# An antibody interface on a spider RPAP2 homolog

A surface that mixes exposed hydrophobic side chains with carboxylates poses a chemical problem: a binder must cover the former without stranding the latter, away from water and a countercharge. The helices and adjoining loops considered here form such a site on the putative RNA polymerase II subunit B1 CTD phosphatase RPAP2 homolog of Uloborus diversus. All structures and outcomes were computed, and none was tested experimentally.

Target, possibly a single domain: MDETEKTRKQMQIFAAREKILKIKKIVFKIIEEMLEKEISEDWFLENCPKLCTTEYEDVIVERSIDRLCGYPLCSNSIKQVKKQIYHICCLDNKVYDLTERKYFCSSECFKASNILKHQLSSLPLYMSCKSF

Starting antibody Fv: VH: EVKLHQSGAELVNPGASVKISCKAPGYSYSFLKMEWVKQRPGHGLEWIGEIYPKYGVTNYNEKFKDKATFTADTSSNTAYMQLSSLTSDDSAVYYCAKGKSAYWGQGTTVTVSS VL: DIELTQSPSSMYASLGERVTITCKASQDISNKLNWFQQKPGKSPKTLIYHSTELDDGVPSRFSGSGSGQDYSLIISSLEFEDMGIYYCLQAFSKPPTFGGGTKLELK

Here is the predicted structure of the unmutated complex.
Amino acid sequence: MDETEKTRKQMQIFAAREKILKIKKIVFKIIEEMLEKEISEDWFLENCPKLCTTEYEDVIVERSIDRLCGYPLCSNSIKQVKKQIYHICCLDNKVYDLTERKYFCSSECFKASNILKHQLSSLPLYMSCKSF
Amino acid sequence: EVKLHQSGAELVNPGASVKISCKAPGYSYSFLKMEWVKQRPGHGLEWIGEIYPKYGVTNYNEKFKDKATFTADTSSNTAYMQLSSLTSDDSAVYYCAKGKSAYWGQGTTVTVSS
Amino acid sequence: DIELTQSPSSMYASLGERVTITCKASQDISNKLNWFQQKPGKSPKTLIYHSTELDDGVPSRFSGSGSGQDYSLIISSLEFEDMGIYYCLQAFSKPPTFGGGTKLELK
Repeated sequence: MDETEKTRKQMQIFAAREKILKIKKIVFKIIEEMLEKEISEDWFLENCPKLCTTEYEDVIVERSIDRLCGYPLCSNSIKQVKKQIYHICCLDNKVYDLTERKYFCSSECFKASNILKHQLSSLPLYMSCKSF
Repeated sequence: EVKLHQSGAELVNPGASVKISCKAPGYSYSFLKMEWVKQRPGHGLEWIGEIYPKYGVTNYNEKFKDKATFTADTSSNTAYMQLSSLTSDDSAVYYCAKGKSAYWGQGTTVTVSS
Repeated sequence: DIELTQSPSSMYASLGERVTITCKASQDISNKLNWFQQKPGKSPKTLIYHSTELDDGVPSRFSGSGSGQDYSLIISSLEFEDMGIYYCLQAFSKPPTFGGGTKLELK
């Protein structure tokens, strides 16, 4: 590899790193906003898809530490999150994991949040080839 | 229950540095954000700043940006605050906190000898 | 920065009395105000979050009220265990700021 090709490779690496840092900044700003008590529905619908599943789950948990419903569009308060509770429903003999439900003020918010979360990527945005 | 455990009291010389630790419990919590607060007798409580460990982001109160430096180890769920160039004004109890001060560590007393 | 002015800075009260502590913000903080109790040698403990919401395990004699710039913490019937220092905190804008505290002592 001659010096000109080395220099060209170094410029490509720098540009890729700058793009990744820019994307991480955007995602962080979205996460920071989703920790607020009240956020705009239009803003949320536009920006939530930029998060991956684990980033969205981090928001849910951190909101519950602040005594807020885990669903970012909900401004209701919740009680301190306590130990996990499993529920056995005698009608259908199924074991339900109620752990994630405890981060939400209601079953409605829990279900709405799961529908959105299920649609998110498993990988962070900066690992995608997509431009946004 | 969230319990934040801080490192023990420090007696230090003026001009030195000290590093305080704050460990969150081994939990499914995101360890997304940790906050730091200073308490001095007669001066009440002051928010020093916050760290988002996974993102490497720190936000400092302007009053403390030349005094405090936040770091964290996400693998051990431990946040750190280093205080530099210590003076008698830095003698205080320092708390870590989460949830806009919904949860507090037990406090770390720093005493700067005169 | 948003300044919080607590009143009074200290007070004496008798058991069973109604106690009111006020916190005035320098601007509208949209009910993003928390109240804390601190006993000697202990960490602060949350009493009220979001202006009016009682934290788990806090006795029902505590309540919070207010909106805009003016907020109050009320103890309907003072008990011996309620002695300590009370702080408000605004979480509306960064940096979050605390009130100067109110020391509550028995007569």

Numbering is sequential along each chain, not an antibody scheme. Each design was made from, and compared with, the best so far, called the parent sequence.

## The helical face and adjoining loops

The first design combined heavy-chain S30N with light-chain H50R/D55Q. S30 had grazed the target, H50 had contacted target L68 and S77, and D55 had paired with target R67. Introducing these edits left predicted affinity about unchanged, and they were not kept. R50 gained a salt bridge to target D66 but approached the like-charged K37, while Q55 held R67 by a hydrogen bond, so gains and losses may have cancelled.

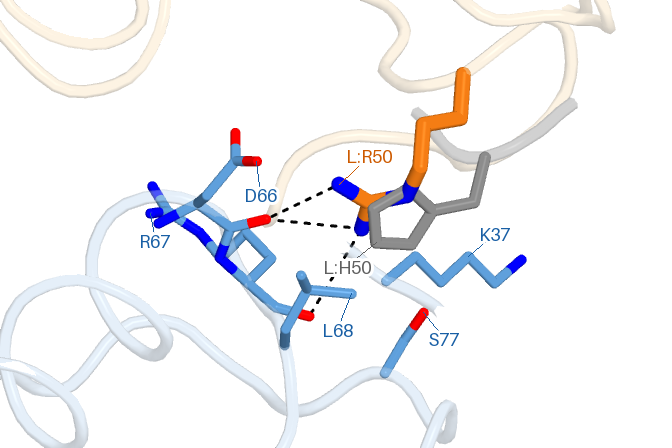
Light-chain H50R, with the old side chain gray, the new one orange, and target K37, D66, R67, L68 and S77 blue. Only one of the repeated predictions is pictured each time, with dashes for its possible hydrogen bonds; the description keeps to bonds found in a majority of the models.

Heavy-chain Y29P/Y52F came next, with light-chain F92Y. Y29 had rested on target V61 and I65, Y52 on target F28, and F92 had no steady partner. This variant was predicted to bind about as well as the parent sequence, which stayed. P29 gave up the tyrosine's packing and F52 still met F28, suggesting that neither the ring at 29 nor the hydroxyl at 52 was essential.

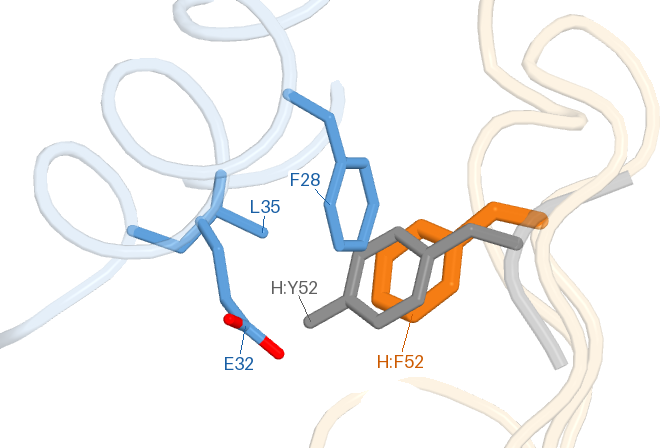
Heavy-chain Y52F beside target F28, E32 and L35.

Heavy-chain L32R was paired with light-chain H50S. L32 had nestled among target I31, L35, D58 and E62, and H50 against L68 and S77. The design fell far below the parent sequence in the prediction, with no reliable binding mode. Arginine may have fitted this partly hydrophobic spot poorly, or serine may have been too small.

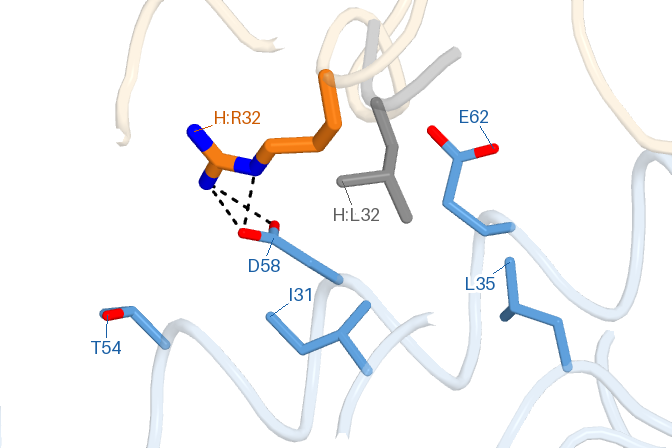
Heavy-chain L32R with target I31, L35, D58 and E62.

Heavy-chain K98H/Y103L altered CDR-H3, where K98 had paired with target E62 and Y103 had spanned target I65, R67 and Q80. In silico, this was a step down. H98 offered E62 only a hydrogen bond, and L103 merely brushed Q80. Losing either the charge or the broad ring could account for the result.

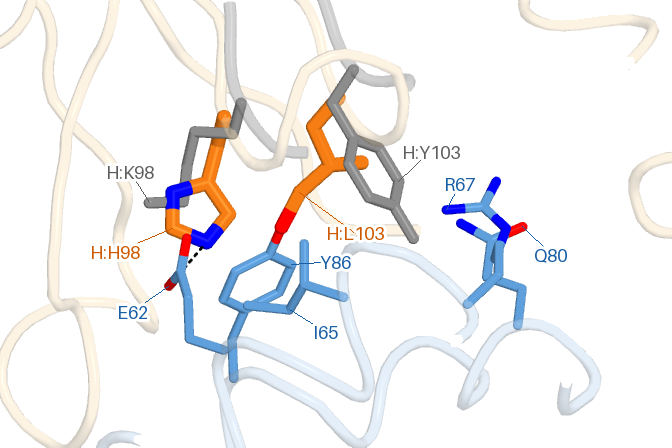
Heavy-chain K98H/Y103L with target E62, I65, R67 and Q80.

## Target F28 and the surrounding contacts

Heavy-chain Y52H/N59G replaced the tyrosine against target F28 and an asparagine at the fringe of target E32. Predicted binding went down. H52 still reached F28, but heavy-chain L32 lost target L35 and heavy-chain K100 lost its bridge to target E36. A smaller, more polar ring or a more flexible backbone may have loosened the fit.

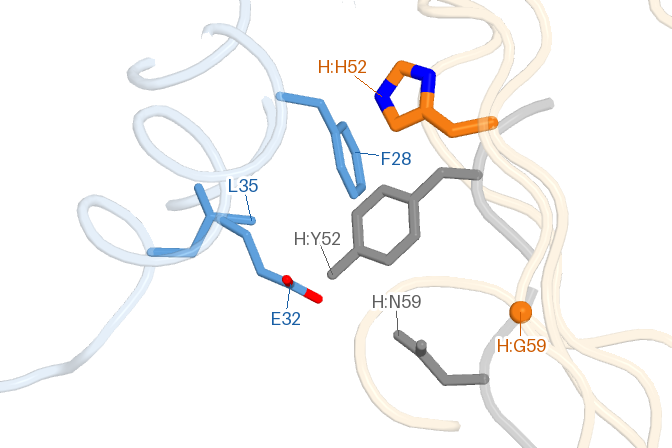
Heavy-chain Y52H/N59G with target F28, E32 and L35.

Heavy-chain Y29F/Y55A/K98F changed the residues that had met target V61 and I65, F28 and I31, and E62, respectively. In this variant the modelled interaction was greatly weakened, and the antibody could not be placed reliably. Removing an aromatic cover and a countercharge together was probably more damaging than the conservative edit at 29.

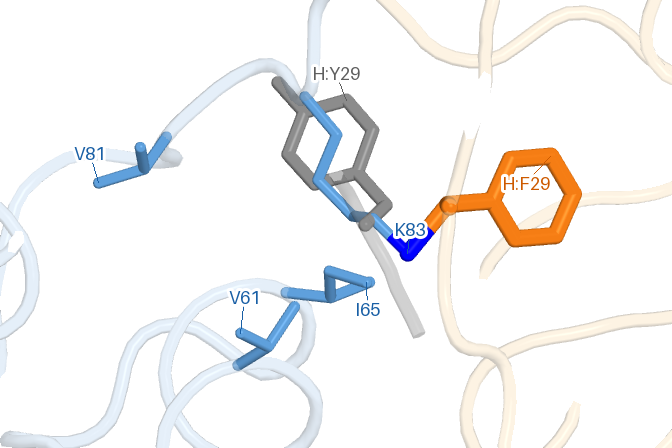
Heavy-chain Y29F with target V61, I65, V81 and K83.

Heavy-chain Y55T and light-chain Y49I replaced tyrosines lying against target F28 and I31 and against target R67, respectively. Introducing them sharply decreased predicted affinity and left the binding mode uncertain. Short, branched side chains presumably could not reproduce the rings' reach and flat faces.

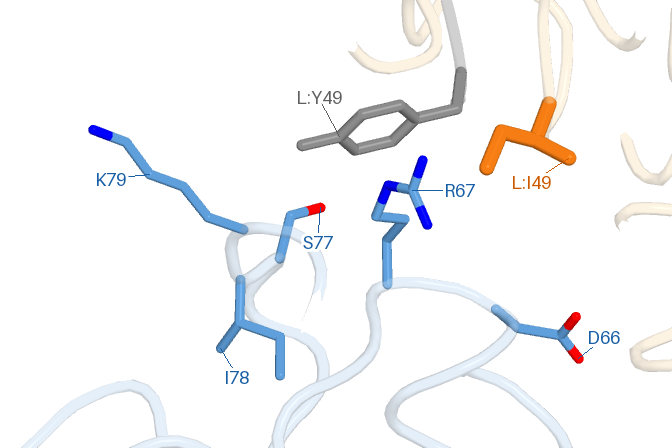
Light-chain Y49I with target D66, R67, S77, I78 and K79.

Heavy-chain Y55R/G99R changed the same cover over target F28 and I31, along with a glycine that had skimmed target I65 and D66. The variant was predicted to be a much weaker binder, again without a dependable structure. Position 99 may have lacked room for arginine. Every design lacking Y55 had fared very poorly, although each carried other edits.

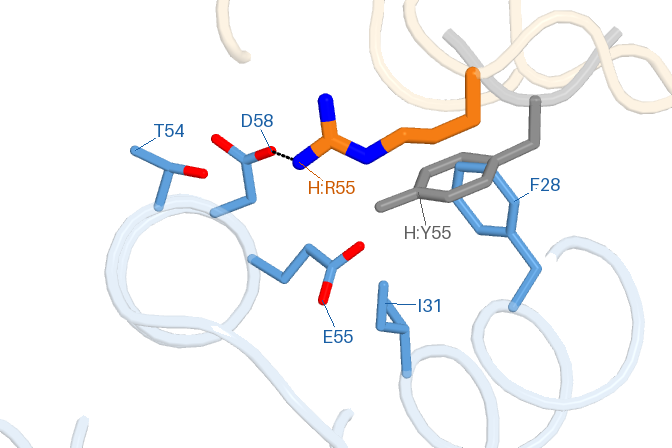
Heavy-chain Y55R with target F28, I31, E55 and D58.

## The acidic cluster and its neighbours

In heavy-chain K33R/T58A, the original lysine had only approached target E62, and the threonine had no steady contact. The design was predicted to outperform the parent sequence and replaced it. R33 formed salt bridges with target E36, E62 and D66, although light-chain K32 lost E36. A guanidinium group can engage several carboxylates at once, a plausible explanation, but the edits were not tested separately.

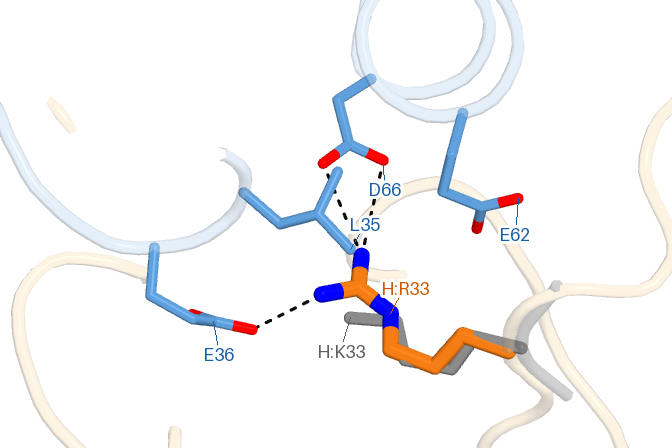
Heavy-chain K33R with target L35, E36, E62 and D66.

Heavy-chain L32F/R33M was combined with light-chain E53D. L32 had lain against target D58 and E62, R33 in the acidic cluster, and E53 against target S77. Computationally, this looked like a downgrade. The antibody shifted, F32 added contact with target I31 and L35, and D53 hydrogen-bonded to S77. Neutral M33 made no salt bridges, a loss that probably outweighed the added packing.

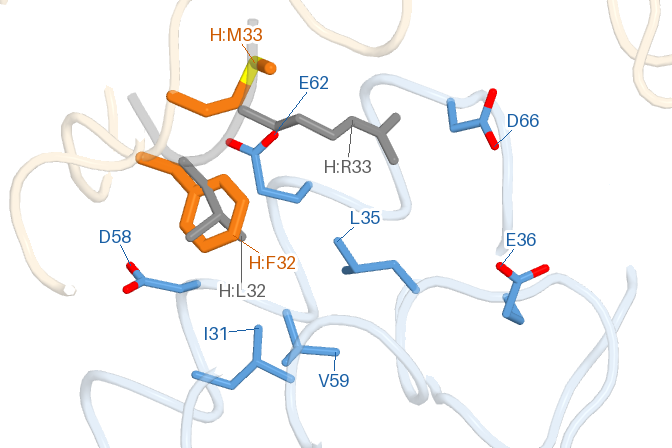
Heavy-chain L32F/R33M with target I31, L35, E36, D58, E62 and D66.

Heavy-chain S30Y/Y52R accompanied light-chain D55N. S30 had been peripheral, Y52 had touched target F28 and now also hydrogen-bonded to E36, and D55 had paired with target R67. Predicted binding dropped steeply, with no trustworthy complex. Since a neutral amide at light-chain 55 had been tolerated earlier, suspicion fell more on added bulk at 30 or charge at 52.

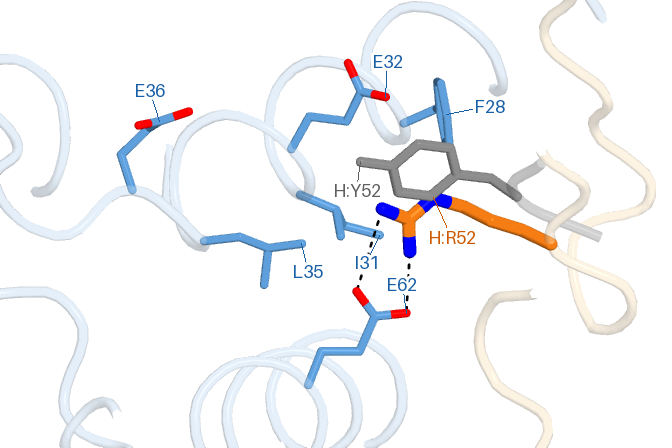
Heavy-chain Y52R with target F28, E32, L35 and E36.

## The light-chain contacts and CDR-H2

Light-chain Y49L/E53D/D55L faced the target loops. Y49 had contacted target R67 and the I78 backbone, E53 had touched S77, and D55 had bridged to R67. The modelled interaction was weakened. Both leucines met R67 but offered neither a hydrogen bond nor a countercharge. Heavy-chain R33 also lost its salt bridges, suggesting that the disturbance spread across the interface.

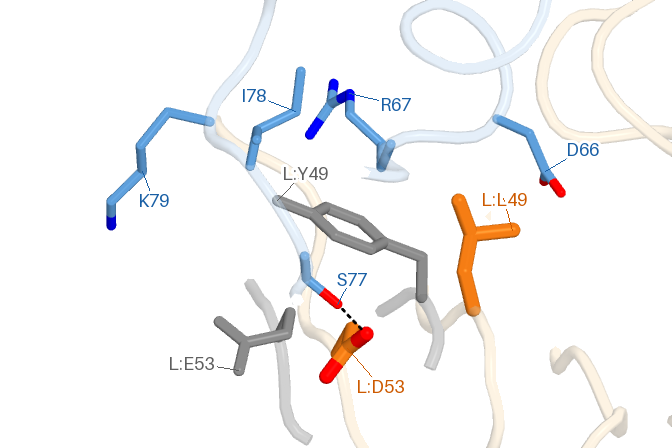
Light-chain Y49L/E53D with target D66, R67, S77, I78 and K79.

Heavy-chain Y52R was then joined to light-chain Y49D, replacing the rings against target F28 and R67, respectively. Introducing these edits greatly decreased predicted affinity, and no reliable arrangement emerged. Both designs containing R52 had behaved this way, consistent with F28 favoring a nonpolar neighbour, although losing Y49 may have contributed.

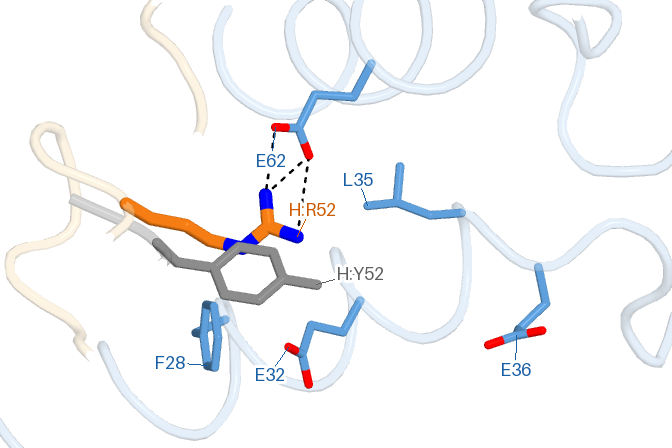
Heavy-chain Y52R with target F28, E32, L35, E36 and E62.

Heavy-chain Y52F returned with light-chain S30G/K32L. Y52 had contacted target F28 and E36, whereas neither light-chain residue had a steady partner. The variant was predicted to be a stronger binder and became the parent sequence. F52 lay against target F28 and L35, the G30 backbone hydrogen-bonded to target K37, and light-chain L32 rested on K37, although heavy-chain R33 lost E36. Leucine may have suited K37's aliphatic stem better than another lysine did. Y52F had earlier appeared in a neutral design, and no single edit could be credited.

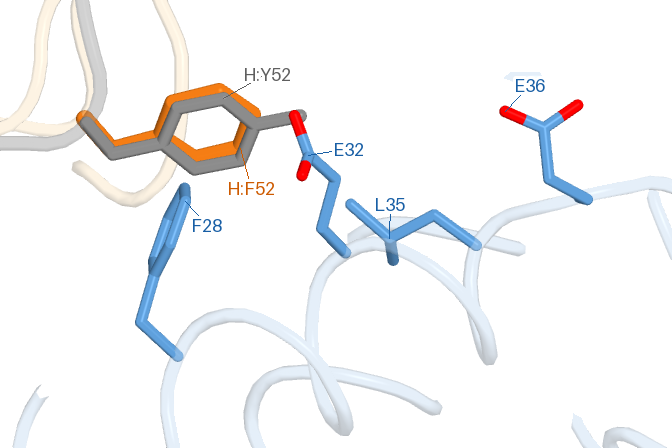
Heavy-chain Y52F with target F28, E32, L35 and E36.

Light-chain Y49E/F92K replaced the tyrosine at target R67 and I78 and a phenylalanine marginally near target E36. The design underperformed the parent sequence in the prediction. E49 formed a salt bridge with R67 but lost the I78 hydrogen bond, and K92 gained no firm contact. The new charge pair apparently did not repay the loss of the aromatic side chains.

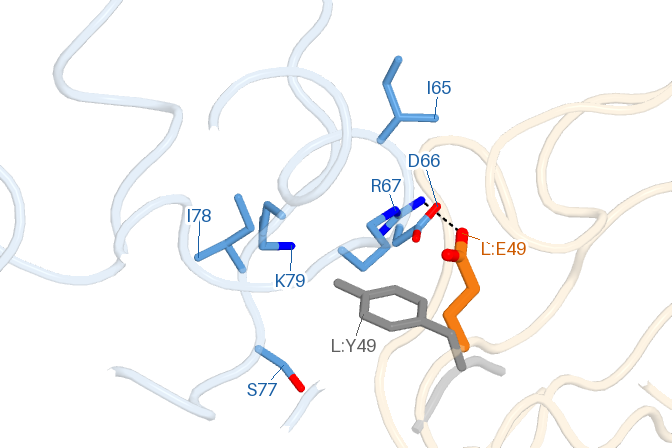
Light-chain Y49E with target D66, R67, S77, I78 and K79.

## What the site asks of a binder

The best design carried heavy-chain K33R/Y52F/T58A and light-chain S30G/K32L. It had a confidently modelled interface and was predicted to bind far better than the starting antibody.

Final sequence: VH: EVKLHQSGAELVNPGASVKISCKAPGYSYSFLRMEWVKQRPGHGLEWIGEIFPKYGVANYNEKFKDKATFTADTSSNTAYMQLSSLTSDDSAVYYCAKGKSAYWGQGTTVTVSS VL: DIELTQSPSSMYASLGERVTITCKASQDIGNLLNWFQQKPGKSPKTLIYHSTELDDGVPSRFSGSGSGQDYSLIISSLEFEDMGIYYCLQAFSKPPTFGGGTKLELK

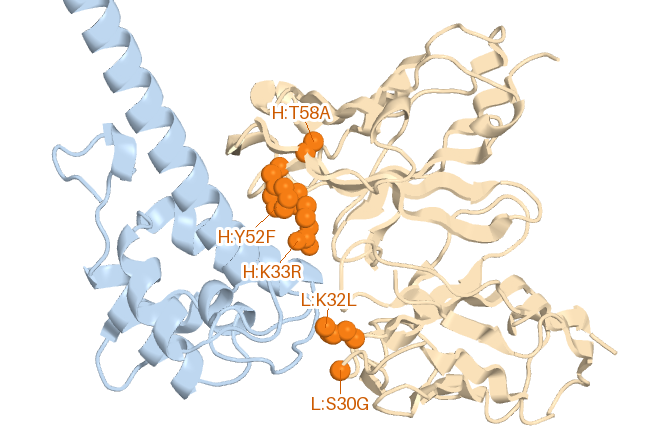
The final complex, with the target pale blue, the binder pale orange and side chains differing from the start as orange spheres.

Because edits always came in groups, preferences at individual positions remain inferences. The predictions favored hydrophobic cover over target F28, I31 and L35, supplied by heavy-chain L32, F52, Y55 and V57. They favored positive partners for the carboxylates: heavy-chain R33 at target E62 and D66, heavy-chain K98 at E62, heavy-chain K54 at D58 and light-chain K94 at E32. Target R67 was best flanked by tyrosines at heavy-chain 103 and light-chain 49, with light-chain D55 as a countercharge, while target K37 accommodated light-chain G30 and L32.

The predictions argued against removing the rings at heavy-chain 52, 55 and 103 or light-chain 49, and against neutralizing heavy-chain 33 or 98. They also discouraged arginine at heavy-chain 32, 52 or 55: despite the nearby acids, positive charge was favored where it reached carboxylates without displacing hydrophobic cover.